The binder covers a largely hydrophobic patch, edged with charged side chains, on a UPF0033 domain-containing protein from Hyphomicrobiales. A target helix forms the middle of this surface, with a loop and strands alongside. Every structure here is computed, and every verdict on binding is a prediction rather than a measurement.

Target sequence: MRSALRMVDSPNKDRAPGFGRRTPAADPVTGELYLDLKGLKCPMPALRTRKALAEAACGTRLVVSCTDPMSVIDIPHLAAETGNVFEGREVTDGVITFRLRKTCAPKTSAPKTGP

Starting minibinder, 74 residues: SNMIEEFKNTVRSQIRNIKAFLRSGDKVPKKLLRDIIKRQKEVLRKMEKLRNEPGMERLIREMRRLIRRLERLL

Here is the predicted structure of the unmutated complex.
């Protein structure tokens, strides 16, 4: 009996294609993680952004594109709530683009125990 | 039911987020602000159908107040 069955062979055997609904990888040129959430409506943009921030490496910059107007309120608050940084927003042709930065200290300020 | 409690939690989250927006002094294009107000009025209509649920009347008053504050920014 082979005790060390090829670990290399098992990790991702045709990893069910539908299983890959994952946060995109960061752009190798810019280092930015682009998250296209156009067409999604509240609460989906916030939920997807929260997941991407949770999975991103420290210091990753996220560029999040949305068309739901509620995202203007939800995304900056979500960043603060999760201890991440909201760096700015731009609106062009009905698309709202948010720039966020992942920090390793996701705890937001709280009353008395933090701002 | 779980659906009603989930809706109430969503409303509480929206109220919290709108309050933070108003406190921040952040400015957004008026077209987006109009769309936000329209969306929150639709949520308010759903809340009013559930007026008899525990705690919903207070949430309705709070949402109406926040919508009026948003309208003043137009």
């Amino acid at each position: 009996m082979r005790s060390a069955l090829r670990m290399v062979d098992s990790p991702n055997k045709d990893r069910a294609p539908g299983f890959g609904r994952r946060t995109p990888a960061a752009d190798p040129v810019t280092g930015e993680l682009y998250l296209d959430l156009k067409g999604l409506k509240c609460p989906m943009p916030a939920l997807r952004t929260r997941k991407a921030l949770a999975e991103a490496a420290c210091g990753t910059r996220l560029v999040v594109s949305c068309t739901d107007p509620m995202s203007v309120i939800d995304i900056p608050h979500l960043a603060a709530e999760t201890g991440n940084v909201f760096e700015g927003r731009e609106v062009t042709d009905g698309v709202i683009t948010f720039r966020l930065r992942k920090t390793c200290a996701p705890k937001t300020s709280a009353p008395k125990t933090g701002p | 039911s779980n659906m009603i409690e989930e809706f109430k939690n969503t409303v509480r989250s929206q109220i919290r987020n709108i309050k933070a927006f108003l406190r921040s002094g952040d400015k957004v294009p008026k077209k987006l602000l109009r769309d936000i107000i329209k969306r929150q009025k639709e949520v308010l209509r759903k809340m009013e159908k559930l007026r008899n649920e525990p705690g919903m009347e207070r949430l309705i008053r709070e949402m109406r107040r926040l919508i009026r504050r948003l309208e003043r920014l137009l």

From binder helix 1, F21 rests on the target's I73, and N17 hydrogen-bonds to the target's D74 and H77. In the binder's connecting loop, D26 pairs with target R89, and V28 meets target V72. Helix 2 lays L32 and I36 over the region around target P69, while its R39 forms a salt bridge with target D68. Each trial alters the template, meaning the best design so far.

What happens when the binder's loop takes the change V28Q?

Prediction: The variant comes out far behind in silico. Valine sits against the target's V72, whereas the glutamine version cannot be placed reliably. A polar amide is probably a poor partner for this hydrophobic spot, where it would shed water without gaining hydrogen bonds.

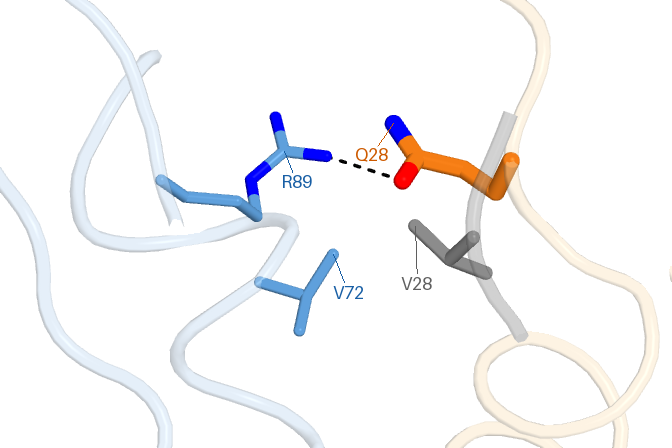
V28Q near target V72 and R89, with the old side chain gray, the new one orange and target residues blue. Here and below, any dashes link polar atoms that lie close in one sampled model; the discussion ignores those that don't recur across predictions.

How does the binder fare with R16N/D26Y, in helix 1 and the loop?

Prediction: It is expected to be a much weaker binder. In the template, R16 only grazes target H77, while D26 forms the salt bridge to target R89. Tyrosine trades that charge for bulk, which may help explain why no dependable complex emerges, but neither change is tested alone.

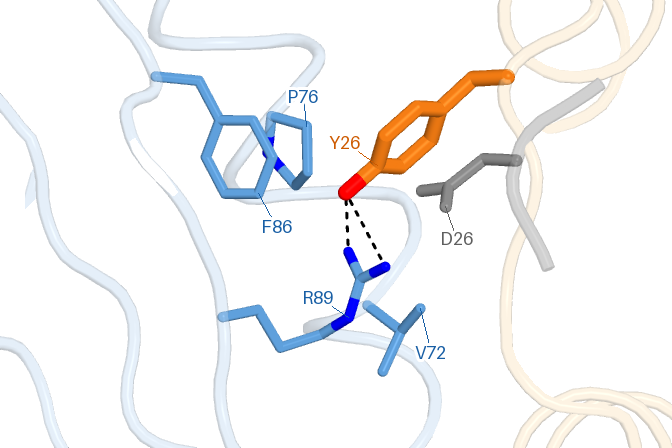
D26Y beside target V72, P76, F86 and R89.

What does F21D do in helix 1?

Prediction: This change is predicted to be severely damaging. The phenylalanine ring lies on the target's I73, and with aspartate the binder finds no clear seat. The likely cost is twofold: a broad nonpolar contact disappears, and a charge arrives beside a hydrophobic side chain.

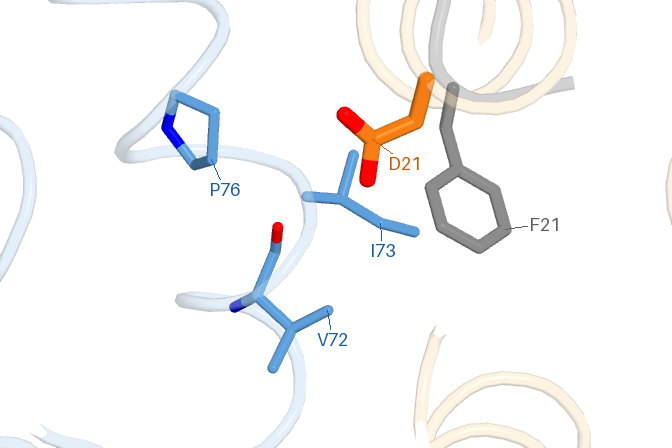
F21D, laid onto the template's pose, with target V72, I73 and P76.

What follows from I18E/K27E/V28R, spanning helix 1 and the loop?

Prediction: The trio underperforms badly in silico. Beforehand, I18 brushes target I73, K27 makes a backbone hydrogen bond with target R89, and V28 touches target V72. Afterwards the binding mode is uncertain. Charges at binder positions 18 and 28 plausibly suit those nonpolar neighbors poorly, though the blame cannot be divided.

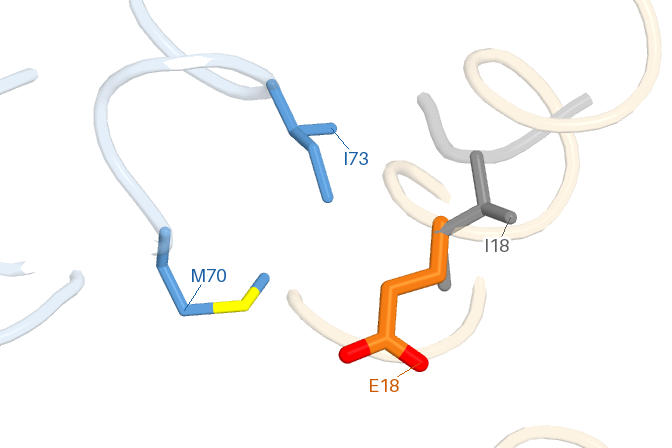
I18E with target M70 and I73.

Where does F21L/L32M, with one change in each of the first two helices, leave the design?

Prediction: It falls far behind the template in the calculation. F21 normally covers target I73, and L32 nestles among target P69, V72 and I96. Both replacements are hydrophobic, yet the variant has no convincing placement. Shape may matter here, since leucine is smaller than phenylalanine and methionine more flexible than leucine.

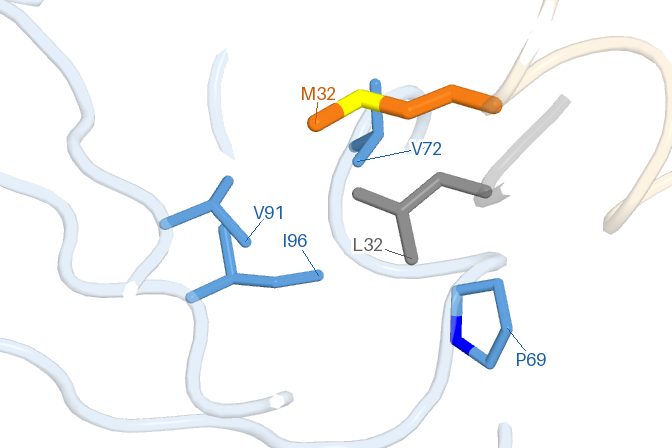
L32M among target P69, V72, V91 and I96.

And if helix 2 carries I36F/K46E?

Prediction: This pair comes out far ahead in silico and becomes the template. Where I36 touched target P69 and I73, F36 meets target M70, V72 and I73. The binder also shifts, bringing its F7 onto target L5 and its Q14 onto target C42 and M70. Binder position 46 has no lasting contact before or after. The wider footprint may explain the gain, but neither change can claim it alone.

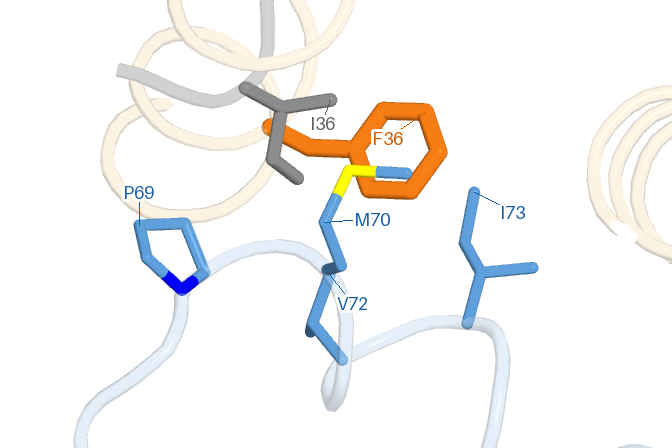
I36F against target P69, M70, V72 and I73.

What is the effect of R39P, also in helix 2?

Prediction: It is predicted to be strongly deleterious. R39 now bridges to target D68 and leans on target P69 and M70, but the proline variant yields no trustworthy complex. Proline removes the charge and lacks the backbone hydrogen a helix needs, so both the interface and the fold could suffer.

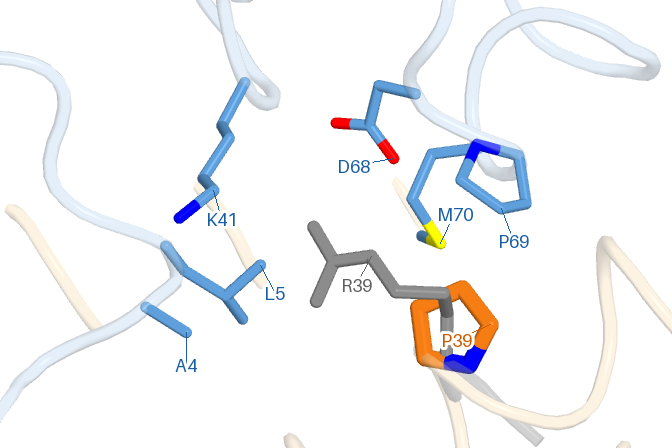
R39P, laid onto the template's pose, near target D68, P69 and M70.

How about tyrosines in both helices, M3Y/R39Y?

Prediction: A far weaker binder is expected. Binder M3 has no persistent partner, whereas R39 holds the salt bridge to target D68. Tyrosine fits a helix better than proline does, yet the docking is again unresolved. That points toward the lost charge, although M3Y may contribute.

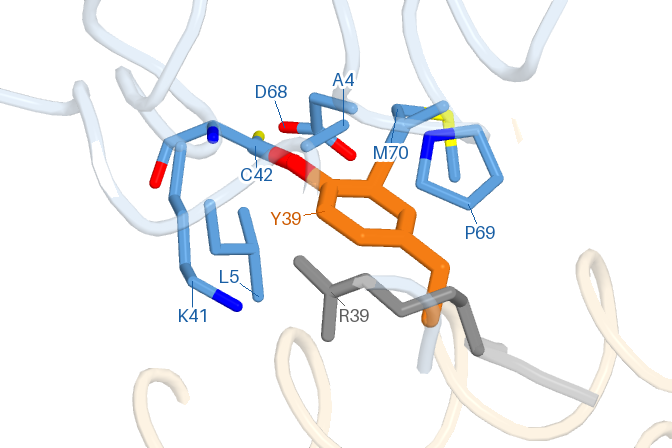
R39Y near target K41, D68, P69 and M70.

What comes of N17Q/V28Q/E46D, spread over helix 1, the loop and helix 2?

Prediction: The combination underperforms heavily in silico. In the template, N17 hydrogen-bonds to target D74 and H77, V28 contacts target V72, and E46 has no regular partner. The variant settles into no reliable arrangement. V28Q was damaging alone and could suffice here, so we learn little about lengthening binder residue 17 or shortening residue 46.

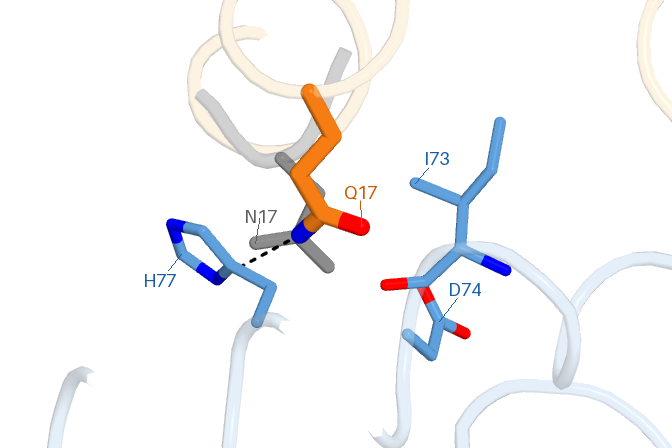
N17Q with target I73, D74 and H77.

What should we expect from F21L/D35I, in helices 1 and 2?

Prediction: The pair is predicted to be highly damaging. The binder gives up its ring on target I73 and the aspartate resting on target P69, and its position becomes uncertain. Isoleucine could in principle suit a proline surface. Suspicion falls on F21L, shared with an earlier losing pair, without being confirmed.

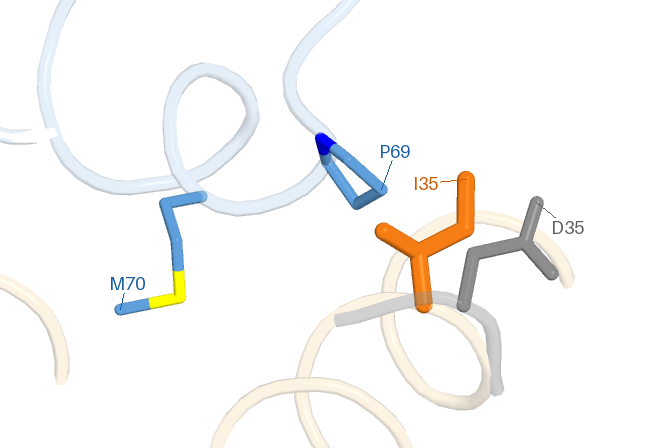
D35I, laid onto the template's pose, beside target P69 and M70.

How does the design respond to S13Y in helix 1?

Prediction: It outperforms the template in silico, and the change is carried forward. Serine makes no consistent contact, while tyrosine reaches the target's C42, P43 and D74. This change stands alone, so it earns the credit. Its ring probably spans a gap that serine cannot, and aromatic faces often sit well against proline.

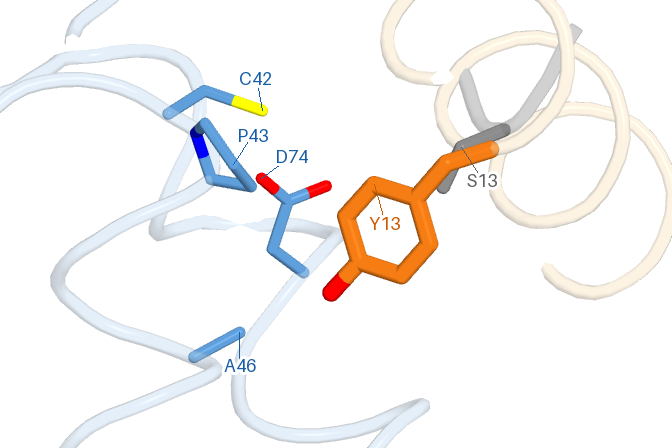
S13Y with target C42, P43, A46 and D74.

What do the two helices make of F21P/L32K?

Prediction: The variant lands far behind in the calculation. F21 covers target I73, and L32 now lies against target V72, V91 and I96. With both replaced, no credible bound structure appears. Proline may distort helix 1 as well as removing the ring, and lysine would bring a charge into a nonpolar cluster.

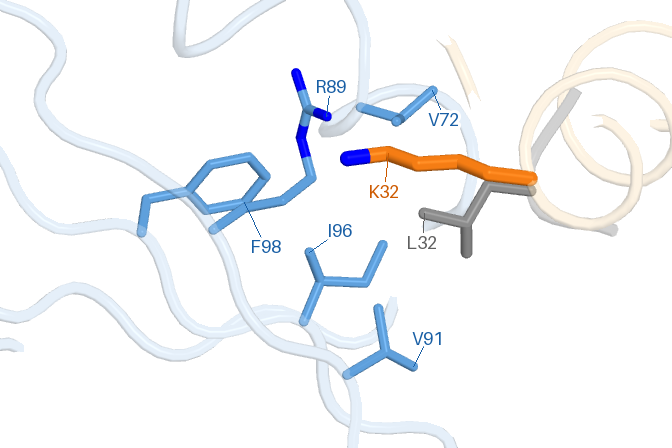
L32K, laid onto the template's pose, among target V72, R89, V91 and I96.

Back in the loop, what does V28L bring?

Prediction: The change is predicted to be neutral, and the template keeps valine. Leucine touches target V72 just as valine does. Read beside the glutamine and arginine variants, this suggests that the position needs a hydrophobic side chain but gains nothing from one more carbon.

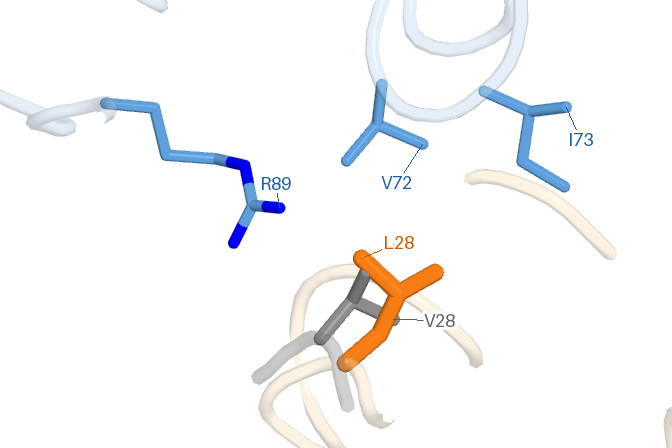
V28L near target V72, I73 and R89.

Where does F21L/D35N, in helices 1 and 2, stand?

Prediction: It is expected to bind much more weakly. The template's F21 and D35 contact target I73 and P69 respectively, while the variant's contacts cannot be assigned with confidence. F21L has now fared poorly with three different companions. The simplest inference is that leucine cannot replace the ring, though it is never tried alone.

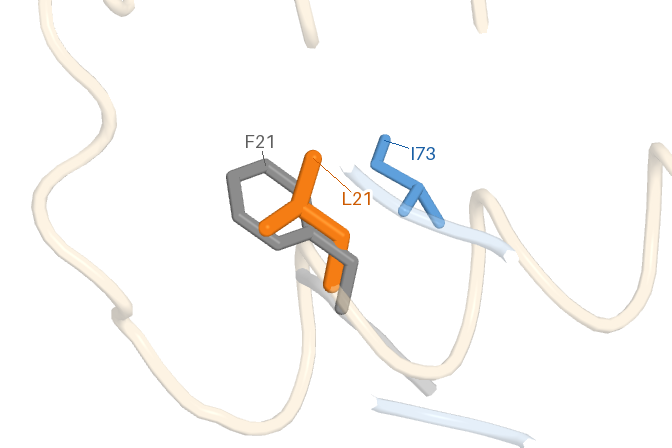
F21L, laid onto the template's pose, with target I73.

What results from D26A/F36I/N52D, which alters two loops and returns isoleucine to helix 2?

Prediction: The set is predicted to be beneficial and becomes the new template. Binder positions 26 and 52 have no sustained target contact on either side of this trial, so the starting salt bridge to target R89 has already lapsed. I36 keeps target V72 and I73 and exchanges target M70 for P69. That methionine also loses binder R39 and picks up binder I18. These small rearrangements do not clearly explain the gain, but they show that this design can do without F36.

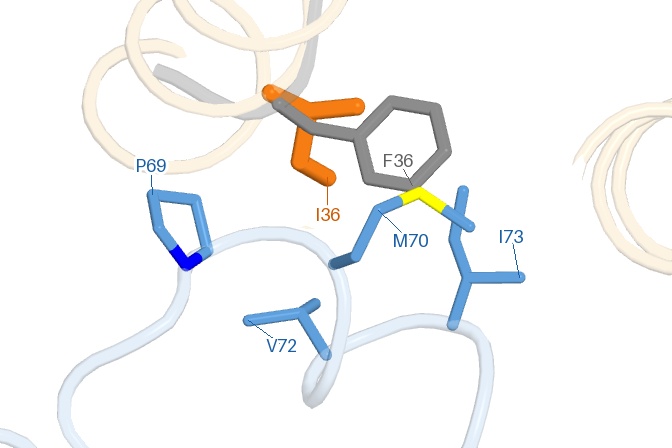
F36I against target P69, M70, V72 and I73.

What happens with Y13K/R39Y, one change on each contacting helix?

Prediction: The design underperforms by a wide margin in silico, and the template stays. Y13 had covered target C42, P43 and D74, and R39 had paired with target D68 while touching P69 beside it. The variant has no well-defined place on the target. Losing either the aromatic contact or the salt bridge could be responsible.

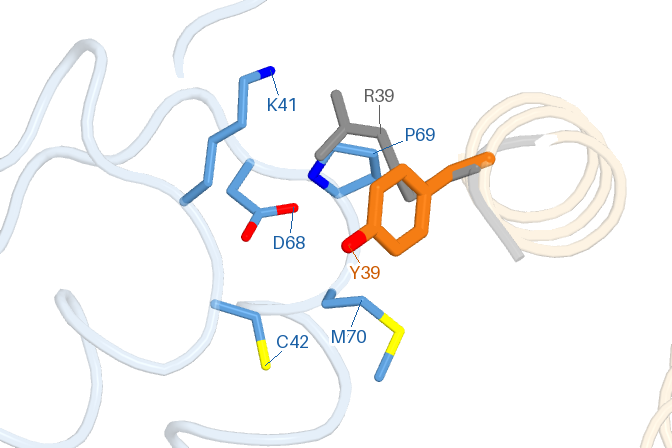
R39Y beside target K41, C42, D68, P69 and M70.

The best design overall comes from the D26A/F36I/N52D trial and differs from the start by S13Y/D26A/K46E/N52D. It comes out far ahead of the start in the prediction, with a confidently modelled interface.

Its sequence: SNMIEEFKNTVRYQIRNIKAFLRSGAKVPKKLLRDIIKRQKEVLREMEKLRDEPGMERLIREMRRLIRRLERLL

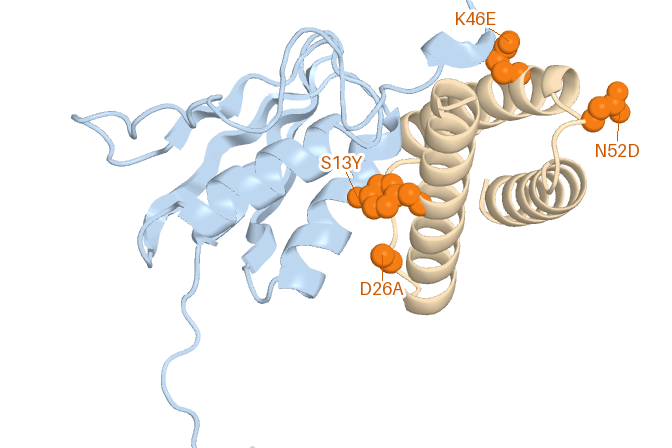
The final complex, with the target pale blue, the binder pale orange and side chains that differ from the start as orange spheres.

So what does this target want from a binder? The predictions favor hydrophobic cover over the target's P69, M70, V72 and I73. On the binder, that means phenylalanine at 21 and valine or leucine at 28, supported by I18, L32 and a nonpolar residue at 36, where both isoleucine and phenylalanine appear in leading designs. They also favor tyrosine at binder position 13, extending the interface onto target C42 and P43.

Around that center, the favored designs keep binder R39 paired with target D68 and binder N17 hydrogen-bonded to target D74 and H77, although N17 is never tested alone. The best model also reaches the target's N-terminal stretch, with binder F7 on target L5 and V8, and binder E46 on target A4 and M7. It needs no acid at binder position 26.

The predictions most clearly disfavor aspartate at binder position 21, glutamine at 28 and proline at 39. With less certainty, because the changes come in groups, they also argue against a smaller hydrophobic residue or proline at 21, charges at 18, 28 or 32, lysine at 13 and tyrosine at 39.